The target is an HMA domain-containing protein from Bacteroides graminisolvens.

Target sequence: MKKVFLMLTIVAFSSVVVNAQSHVGHHATTTQKAKTSSTHAMLGVQGNCDMCKARNEKAALGVKGVSSAMWEAKDQKLHVNYNASVTNLSAISKAIAKVGHDTEKDKAIPEVYKALPGCCKYKK

Starting antibody Fv, numbered sequentially along each chain: VH: EVQLVESGGGLVQPGGSLRLSCAASGFTISSSTLHWVRQAPGKGLEWVSAILGPSSTTYYADSVKGRFTISRDNSKNTLYLQMNSLRAEDTAVYYCARGEYLDDDGSIGLSVWGQGTLVTVSS VL: DIQMTQSPSSLSASVGDRVTITCQASQDIKNYLNWYQQKPGKAPKLLIYDATSLHTGVPSRFSGSGSGTDFTFTISSLQPEDIATYYCQQDYGYPFTFGQGTKVEIK

This is the structural model for those sequences.
């Protein structure tokens, strides 16, 4: 119940832009609602550095239906917006695991993790 | 048993193009990380490019970025380096090399090398 | 980019001497450092990986030490077949980079 409400509230609140600040980004429109089918989610993704940030975000953005992705080392979370009629969080998670990073849902492919440069070896 | 053999070097004019090949035997390149390293005559080693297996993520030295493209053909078990807009400073022996992963979290030692192929860029 | 600085550029020593080569990284690279030997006209040969680990088949007179920014390569008793150029190389971050090399000769 609370997980469903969180997901719905994240998706829904692009609409606060009318005369007040919006927490869902800079949509400067008065009565326009958030993008239809847009879902905001957070996914745990392990990593160390700016190279990890670039790799994780690129992998997520490469999934058809993903419109934005932001990963920060500080919180180990990937923030994504995606079209839920096209894709889902599991597909995004698998795409990241394929480029060598563990997520809360999927383990990195071992051979890909081994090939990461030393700055990206987060299991060490 | 594990072997890398470079080919495709030669003489080219500045601004020209050349494709180097690196044939692998004794292992499958699709799951390996492969590198190009070059050495100008009388100079030290310079890392050029890598393609990571199996993700196929690529990296380049700043000196070649935008001009060189690393790729592989898994059906031919062959690594390539497409070199465009060649300059005199690209003159070197070009080696392909494979990393060895003795420690999952350790450094990547380039333990298998080809014999090298000479590229000369001269008017 | 991570710069690798080797010292000295060349050295000459007698058979049986201890030879020391240093390598300094422009930033902390932990233990992500390799050492190579290259003889004239040949491809490089990996000697040491992870800063201190001997690659298979490498004689025990070769050793490596250090971490962070300062690394040392040592030949405990120089042999005639050790005439070569030696390179350090980091794989902490792309682009990977080599030191400029150290040429070792016999007096």

All structures and outcomes here are computed, and none has been measured.

The first variant carries heavy-chain S55G/I108D. Ser55 rests against target Val112, while Ile108 has no lasting contact with the target. For this pair, the model expects binding to hold, so the starting design remains the reference. Neither new residue engages the target, and heavy-chain Asp105 loses its hydrogen bond to target Tyr113. These lost contacts appear to contribute little.

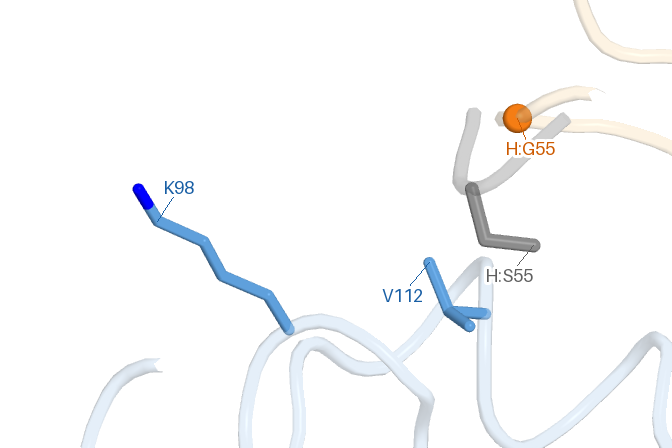
Heavy-chain S55G is shown with target Lys98 and Val112, with the old side chain gray, the new one orange and the target residues blue. Dashes in these pictures mark polar contacts in a single prediction; the text counts only contacts that most of the models share.

Light-chain Tyr92, in CDR-L3, lies against target Gly118 and Cys119 and forms backbone-to-backbone hydrogen bonds with both. Consider light-chain Y92S, which tends to worsen predicted binding. The variant cannot be placed reliably on the target and is dropped. Serine offers the same backbone groups, so the likely cause is removal of the aromatic ring and its packing.

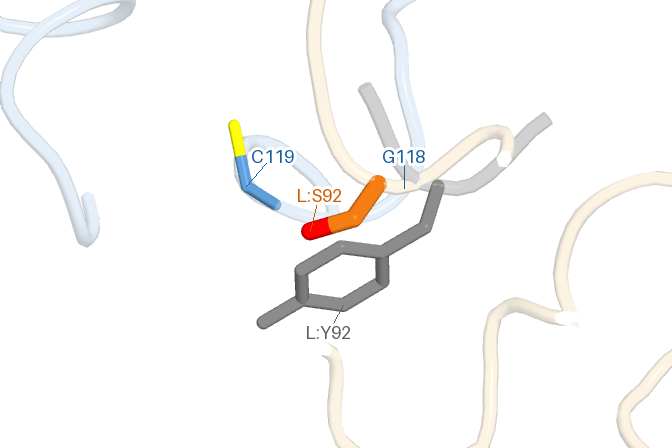
Light-chain Y92S is shown with target Gly118 and Cys119.

The next variant joins heavy-chain L52Y to light-chain Y32K/G93A. Leu52 contacts target Ala115, Tyr32 contacts target Gly118, and Gly93 grazes target Pro117 and Cys119. If these changes go ahead, the reference is expected to remain the better binder. No dependable complex emerges. Crowding at heavy-chain position 52 or loss of the ring at light-chain position 32 could be responsible, but the changes are not separated.

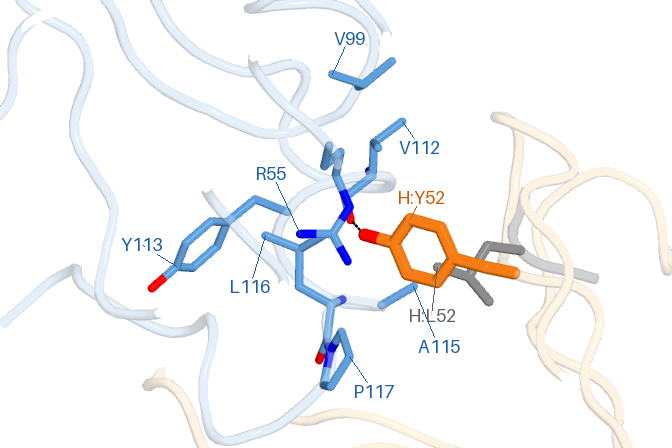
Heavy-chain L52Y is shown with target residues including Val112, Ala115, Leu116 and Pro117.

Heavy-chain D104I replaces a CDR-H3 aspartate that has no stable target partner. Against the reference, it is predicted to leave the antibody a poorer binder. Its position on the target is uncertain, and direct contacts do not explain the loss. A branched, nonpolar side chain may suit the shape or solvent exposure of this loop poorly.

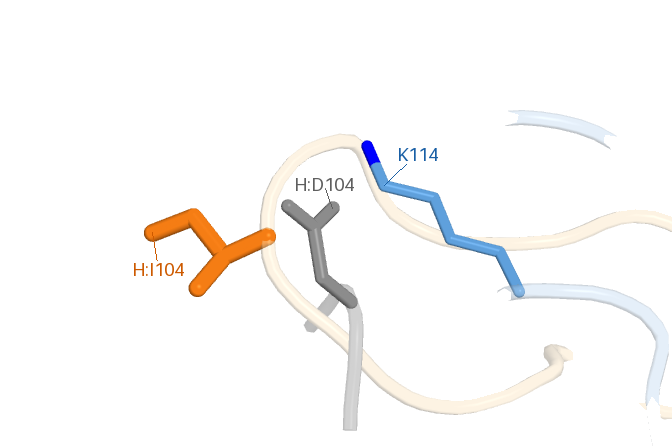
Heavy-chain D104I is shown with target Lys114.

Heavy-chain P54L/G106D is combined with light-chain Y92L. Pro54 sits against target Glu111 and Val112, Gly106 brushes target Lys121, and Tyr92 holds target Gly118 and Cys119. For this combination, the model expects binding to fall, and the reference stands. The new contacts cannot be assigned with confidence. Removing the Tyr92 ring is again a plausible cause, although replacing a proline and a glycine could also reshape the heavy-chain loops.

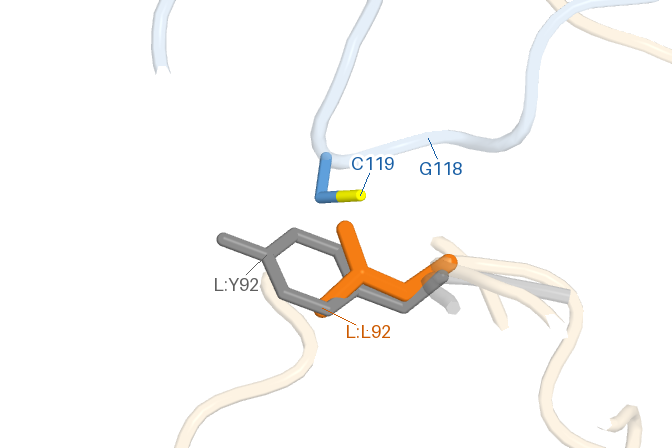
Light-chain Y92L, laid onto the earlier design's pose, is shown with target Gly118 and Cys119.

Heavy-chain Gly53 lies at the edge of contact with target Glu111, Val112 and Ala115, light-chain Asn31 just reaches target Lys124, and light-chain Tyr92 covers target Gly118 and Cys119. Consider heavy-chain G53T with light-chain N31Y/Y92R, which tends to worsen modelled binding. The variant has no well-defined placement and is set aside. Arginine may be a poor substitute for the ring, though added bulk at the other sites could also matter.

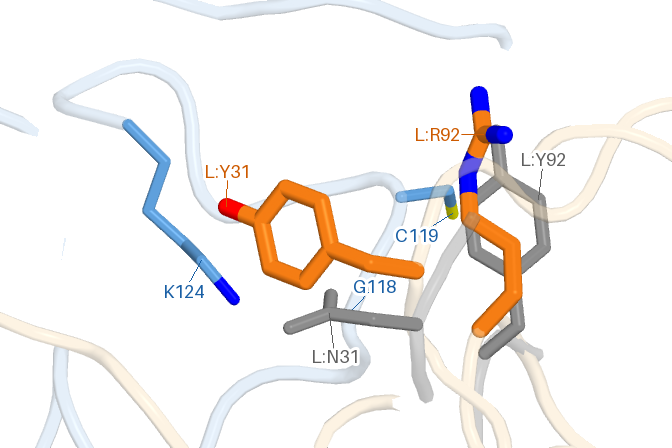
Light-chain N31Y/Y92R is shown with target Gly118, Cys119 and Lys124.

Heavy-chain L52V/D104E shortens the leucine that meets target Ala115 and lengthens an aspartate with no regular partner. If both changes go ahead, the reference is expected to be matched as a binder, and it is retained. Val52 contacts target Val112 and Ala115, and Glu104 reaches target Tyr113 and Lys114, yet the added contacts bring no evident gain. Compared with D104I, the result suggests that position 104 prefers an acidic or at least polar residue.

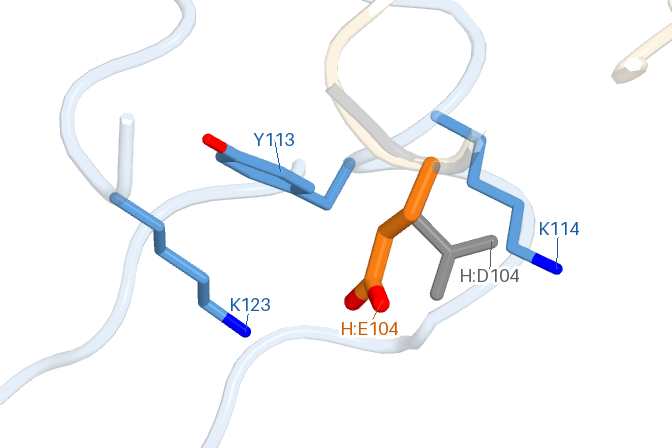
Heavy-chain D104E is shown with target Tyr113, Lys114 and Lys123.

Heavy-chain D105N is paired with light-chain F96Y. Asp105 hydrogen-bonds to target Tyr113 and lies against both it and Lys124, while Phe96 skims target Pro117. The pair is predicted to bind about as well as the reference and is not adopted. Asn105 keeps the Tyr113 bond, rests on target Lys121 and forms backbone-mediated hydrogen bonds with target Lys121 and Lys123. Tyr96 stays marginal. The charge at position 105 thus seems dispensable when other polar contacts are available.

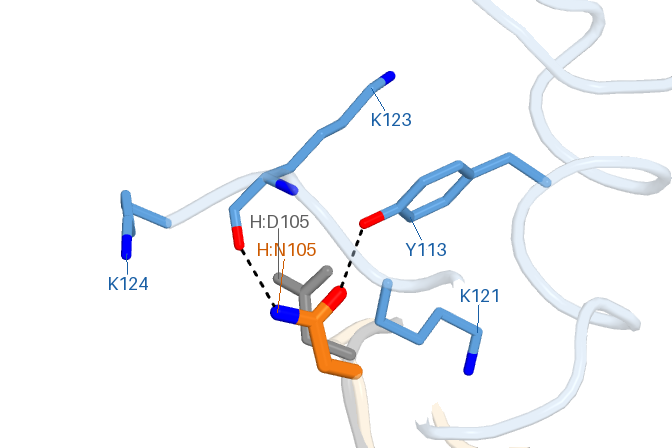
Heavy-chain D105N is shown with target Tyr113, Lys121, Lys123 and Lys124.

Light-chain G93M adds a side chain where glycine makes only faint contact with target Pro117 and Cys119. For G93M, the model expects binding to rise, and this variant becomes the reference. Met93 settles against target Met51 and Cys119, while heavy-chain Leu52 loses its packing against target Ala115. The gain belongs to this single change, probably because a flexible, nonpolar side chain covers a sulfur-rich hydrophobic patch that glycine leaves open.

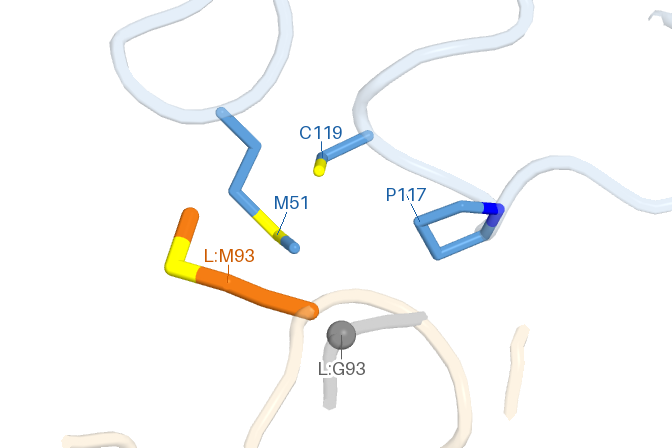
Light-chain G93M is shown with target Met51, Pro117 and Cys119.

Heavy-chain S55I/D105E is tested on the new reference. Here Ser55 touches target Val112, and Asp105 contacts target Tyr113, Lys121 and Lys124, with hydrogen bonds to Tyr113 and Lys121. This pair tends to leave predicted binding alone and is not carried forward. Ile55 spans target Val99 and Val112, whereas Glu105 keeps only Lys124. Elsewhere in the heavy chain, Leu52 regains target Ala115, Gly106 gains a backbone hydrogen bond to target Lys121, and Asp103 loses a salt bridge with target Lys114. The gains and losses may cancel.

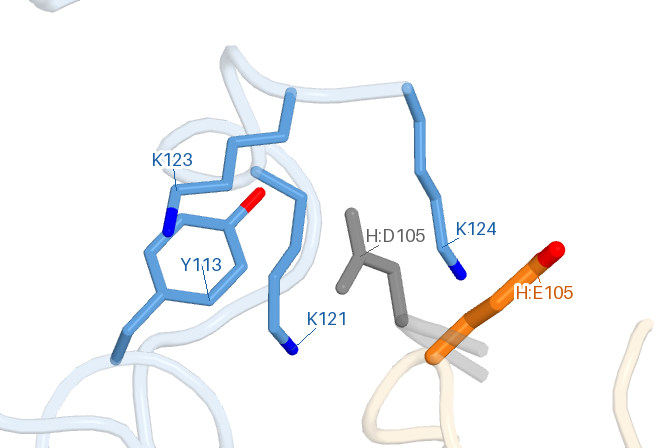
Heavy-chain D105E is shown with target Tyr113, Lys121, Lys123 and Lys124.

Another variant combines heavy-chain S55R/L102N with light-chain Y32F. Ser55 meets target Val112, Leu102 grazes target Lys114, and Tyr32 lies on target Gly118 while hydrogen-bonding to target Lys124. If these changes go ahead, the reference is predicted to stay the better binder. The new residues keep similar packing, but Phe32 lacks the hydroxyl for the Lys124 bond, and heavy-chain Asp105 no longer packs against target Lys121. These losses may contribute, as may the positive charge of Arg55 near a lysine-rich target.

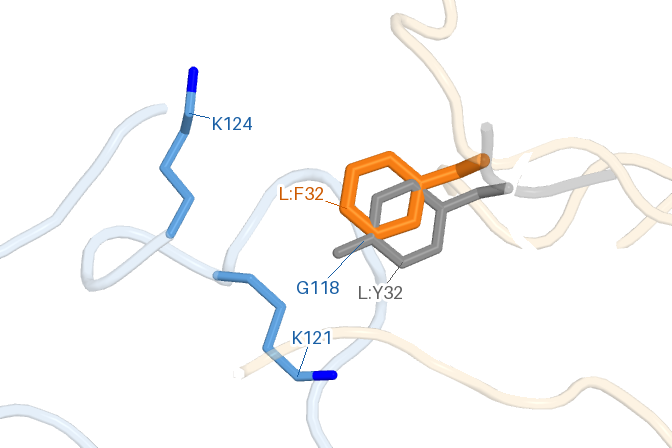
Light-chain Y32F is shown with target Gly118, Lys121 and Lys124.

Heavy-chain L52D places a charge where leucine now only brushes target Ala115 and Leu116. Against the reference, it is predicted to leave binding essentially unchanged, so leucine stays. Asp52 makes similarly light contact with target Val112 and Ala115. In this background the position is probably too peripheral for the difference in polarity to matter.

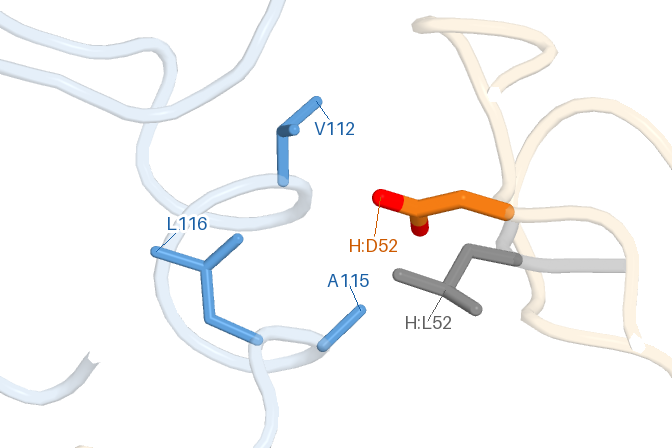
Heavy-chain L52D is shown with target Val112, Ala115 and Leu116.

Heavy-chain T57E is tested with light-chain D91N. Thr57, in CDR-H2, has no persistent target contact, and the backbone of Asp91 hydrogen-bonds to that of target Gly118. For this pair, the model expects binding to rise sharply, and both changes enter the reference. Glu57 forms a salt bridge with target Arg55, and Asn91 preserves the backbone bond. A longer, acidic side chain reaching the arginine is the most evident explanation, although removing the charge at position 91 may also help, and neither change is tested alone.

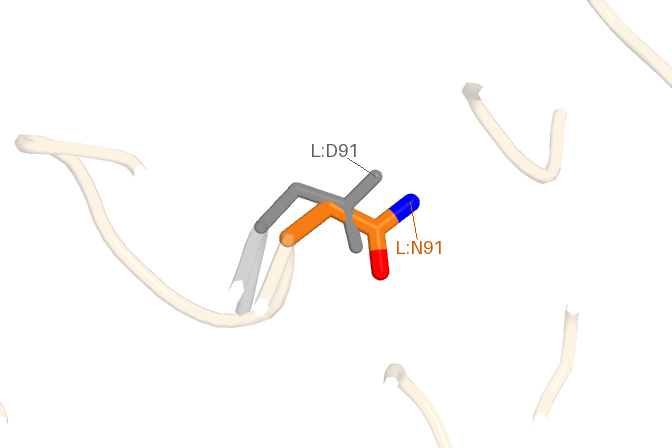
Light-chain D91N is shown, with no target residue close enough to be drawn.

In the heavy chain, Tyr101 rests on target Lys114 and Ala115, Asp103 now has no stable partner, and Asp105 touches target Lys124 and makes a backbone hydrogen bond to target Lys121. Consider heavy-chain Y101I/D103N/D105E, which tends to improve predicted binding and becomes the reference. Ile101 keeps the tyrosine's partners, Asn103 remains free, and Glu105 retains only Lys124. Light-chain Tyr32 loses its hydrogen bond to that lysine, so the bond appears inessential. The contacts do not explain the gain, which cannot be assigned to any one change.

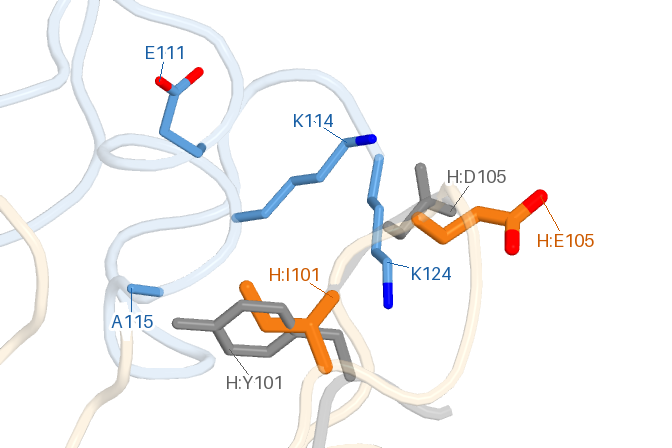
Heavy-chain Y101I/D105E is shown with target Glu111, Lys114, Ala115 and Lys124.

Heavy-chain D104E is joined to light-chain Y92G. Asp104 lightly touches target Lys114, and Tyr92 still packs and hydrogen-bonds with target Gly118 and Cys119. If this pair goes ahead, the reference is expected to remain the better binder. Glu104 forms a salt bridge with Lys114, and light-chain Tyr32 gains a hydrogen bond to the Gly118 backbone. Gly92 keeps its backbone bonds but loses the packing. Since D104E is tolerated alongside L52V, and every variant lacking Tyr92 fares worse, the missing ring is the likelier cause.

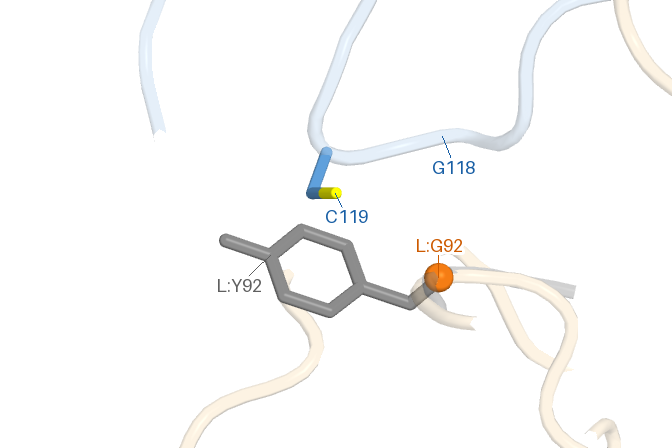
Light-chain Y92G is shown with target Gly118 and Cys119.

The best design overall carries heavy-chain T57E/Y101I/D103N/D105E and light-chain D91N/G93M. It is predicted to bind far better than the starting design, and its interface is modelled with confidence.

Final sequence: VH: EVQLVESGGGLVQPGGSLRLSCAASGFTISSSTLHWVRQAPGKGLEWVSAILGPSSETYYADSVKGRFTISRDNSKNTLYLQMNSLRAEDTAVYYCARGEILNDEGSIGLSVWGQGTLVTVSS VL: DIQMTQSPSSLSASVGDRVTITCQASQDIKNYLNWYQQKPGKAPKLLIYDATSLHTGVPSRFSGSGSGTDFTFTISSLQPEDIATYYCQQNYMYPFTFGQGTKVEIK

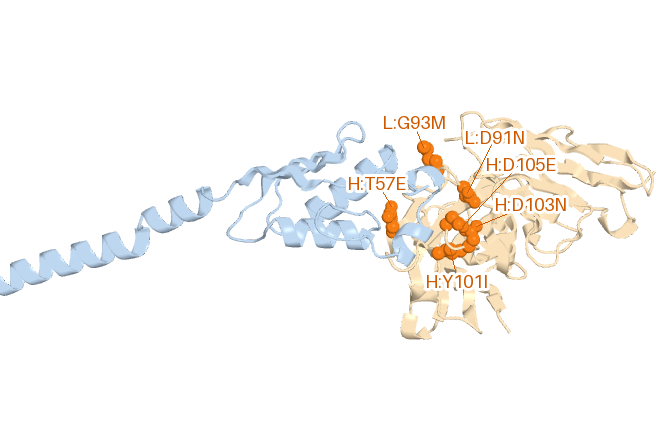
The final complex is shown with the target pale blue, the antibody pale orange and the side chains that differ from the start as orange spheres.

The predictions favor a binder anchored by CDR-L3 on target Met51, Pro117, Gly118 and Cys119. Light-chain positions 91 and 92 supply backbone hydrogen bonds, with tyrosine preferred at 92 and a long, nonpolar methionine at 93. Light-chain Tyr32, Tyr94 and Phe96 add aromatic packing around the same patch. In the heavy chain, the favored arrangement has an acidic residue at 57 and a hydrogen-bonding tyrosine at 59 facing target Arg55, with nonpolar Pro54, Ile101 and Ile108 along the target helix bearing Val112, Lys114 and Ala115. Heavy-chain Glu105 and Gly106 meet target Lys124 and Lys121, respectively, and position 105 also accepts aspartate or asparagine.

The predictions argue most clearly against replacing light-chain Tyr92 or placing isoleucine at heavy-chain position 104. Replacing light-chain Tyr32 also looks unfavorable, although it is tested only alongside other changes. No variant altering heavy-chain position 52 or 55 brings a predicted gain, even where it adds contacts.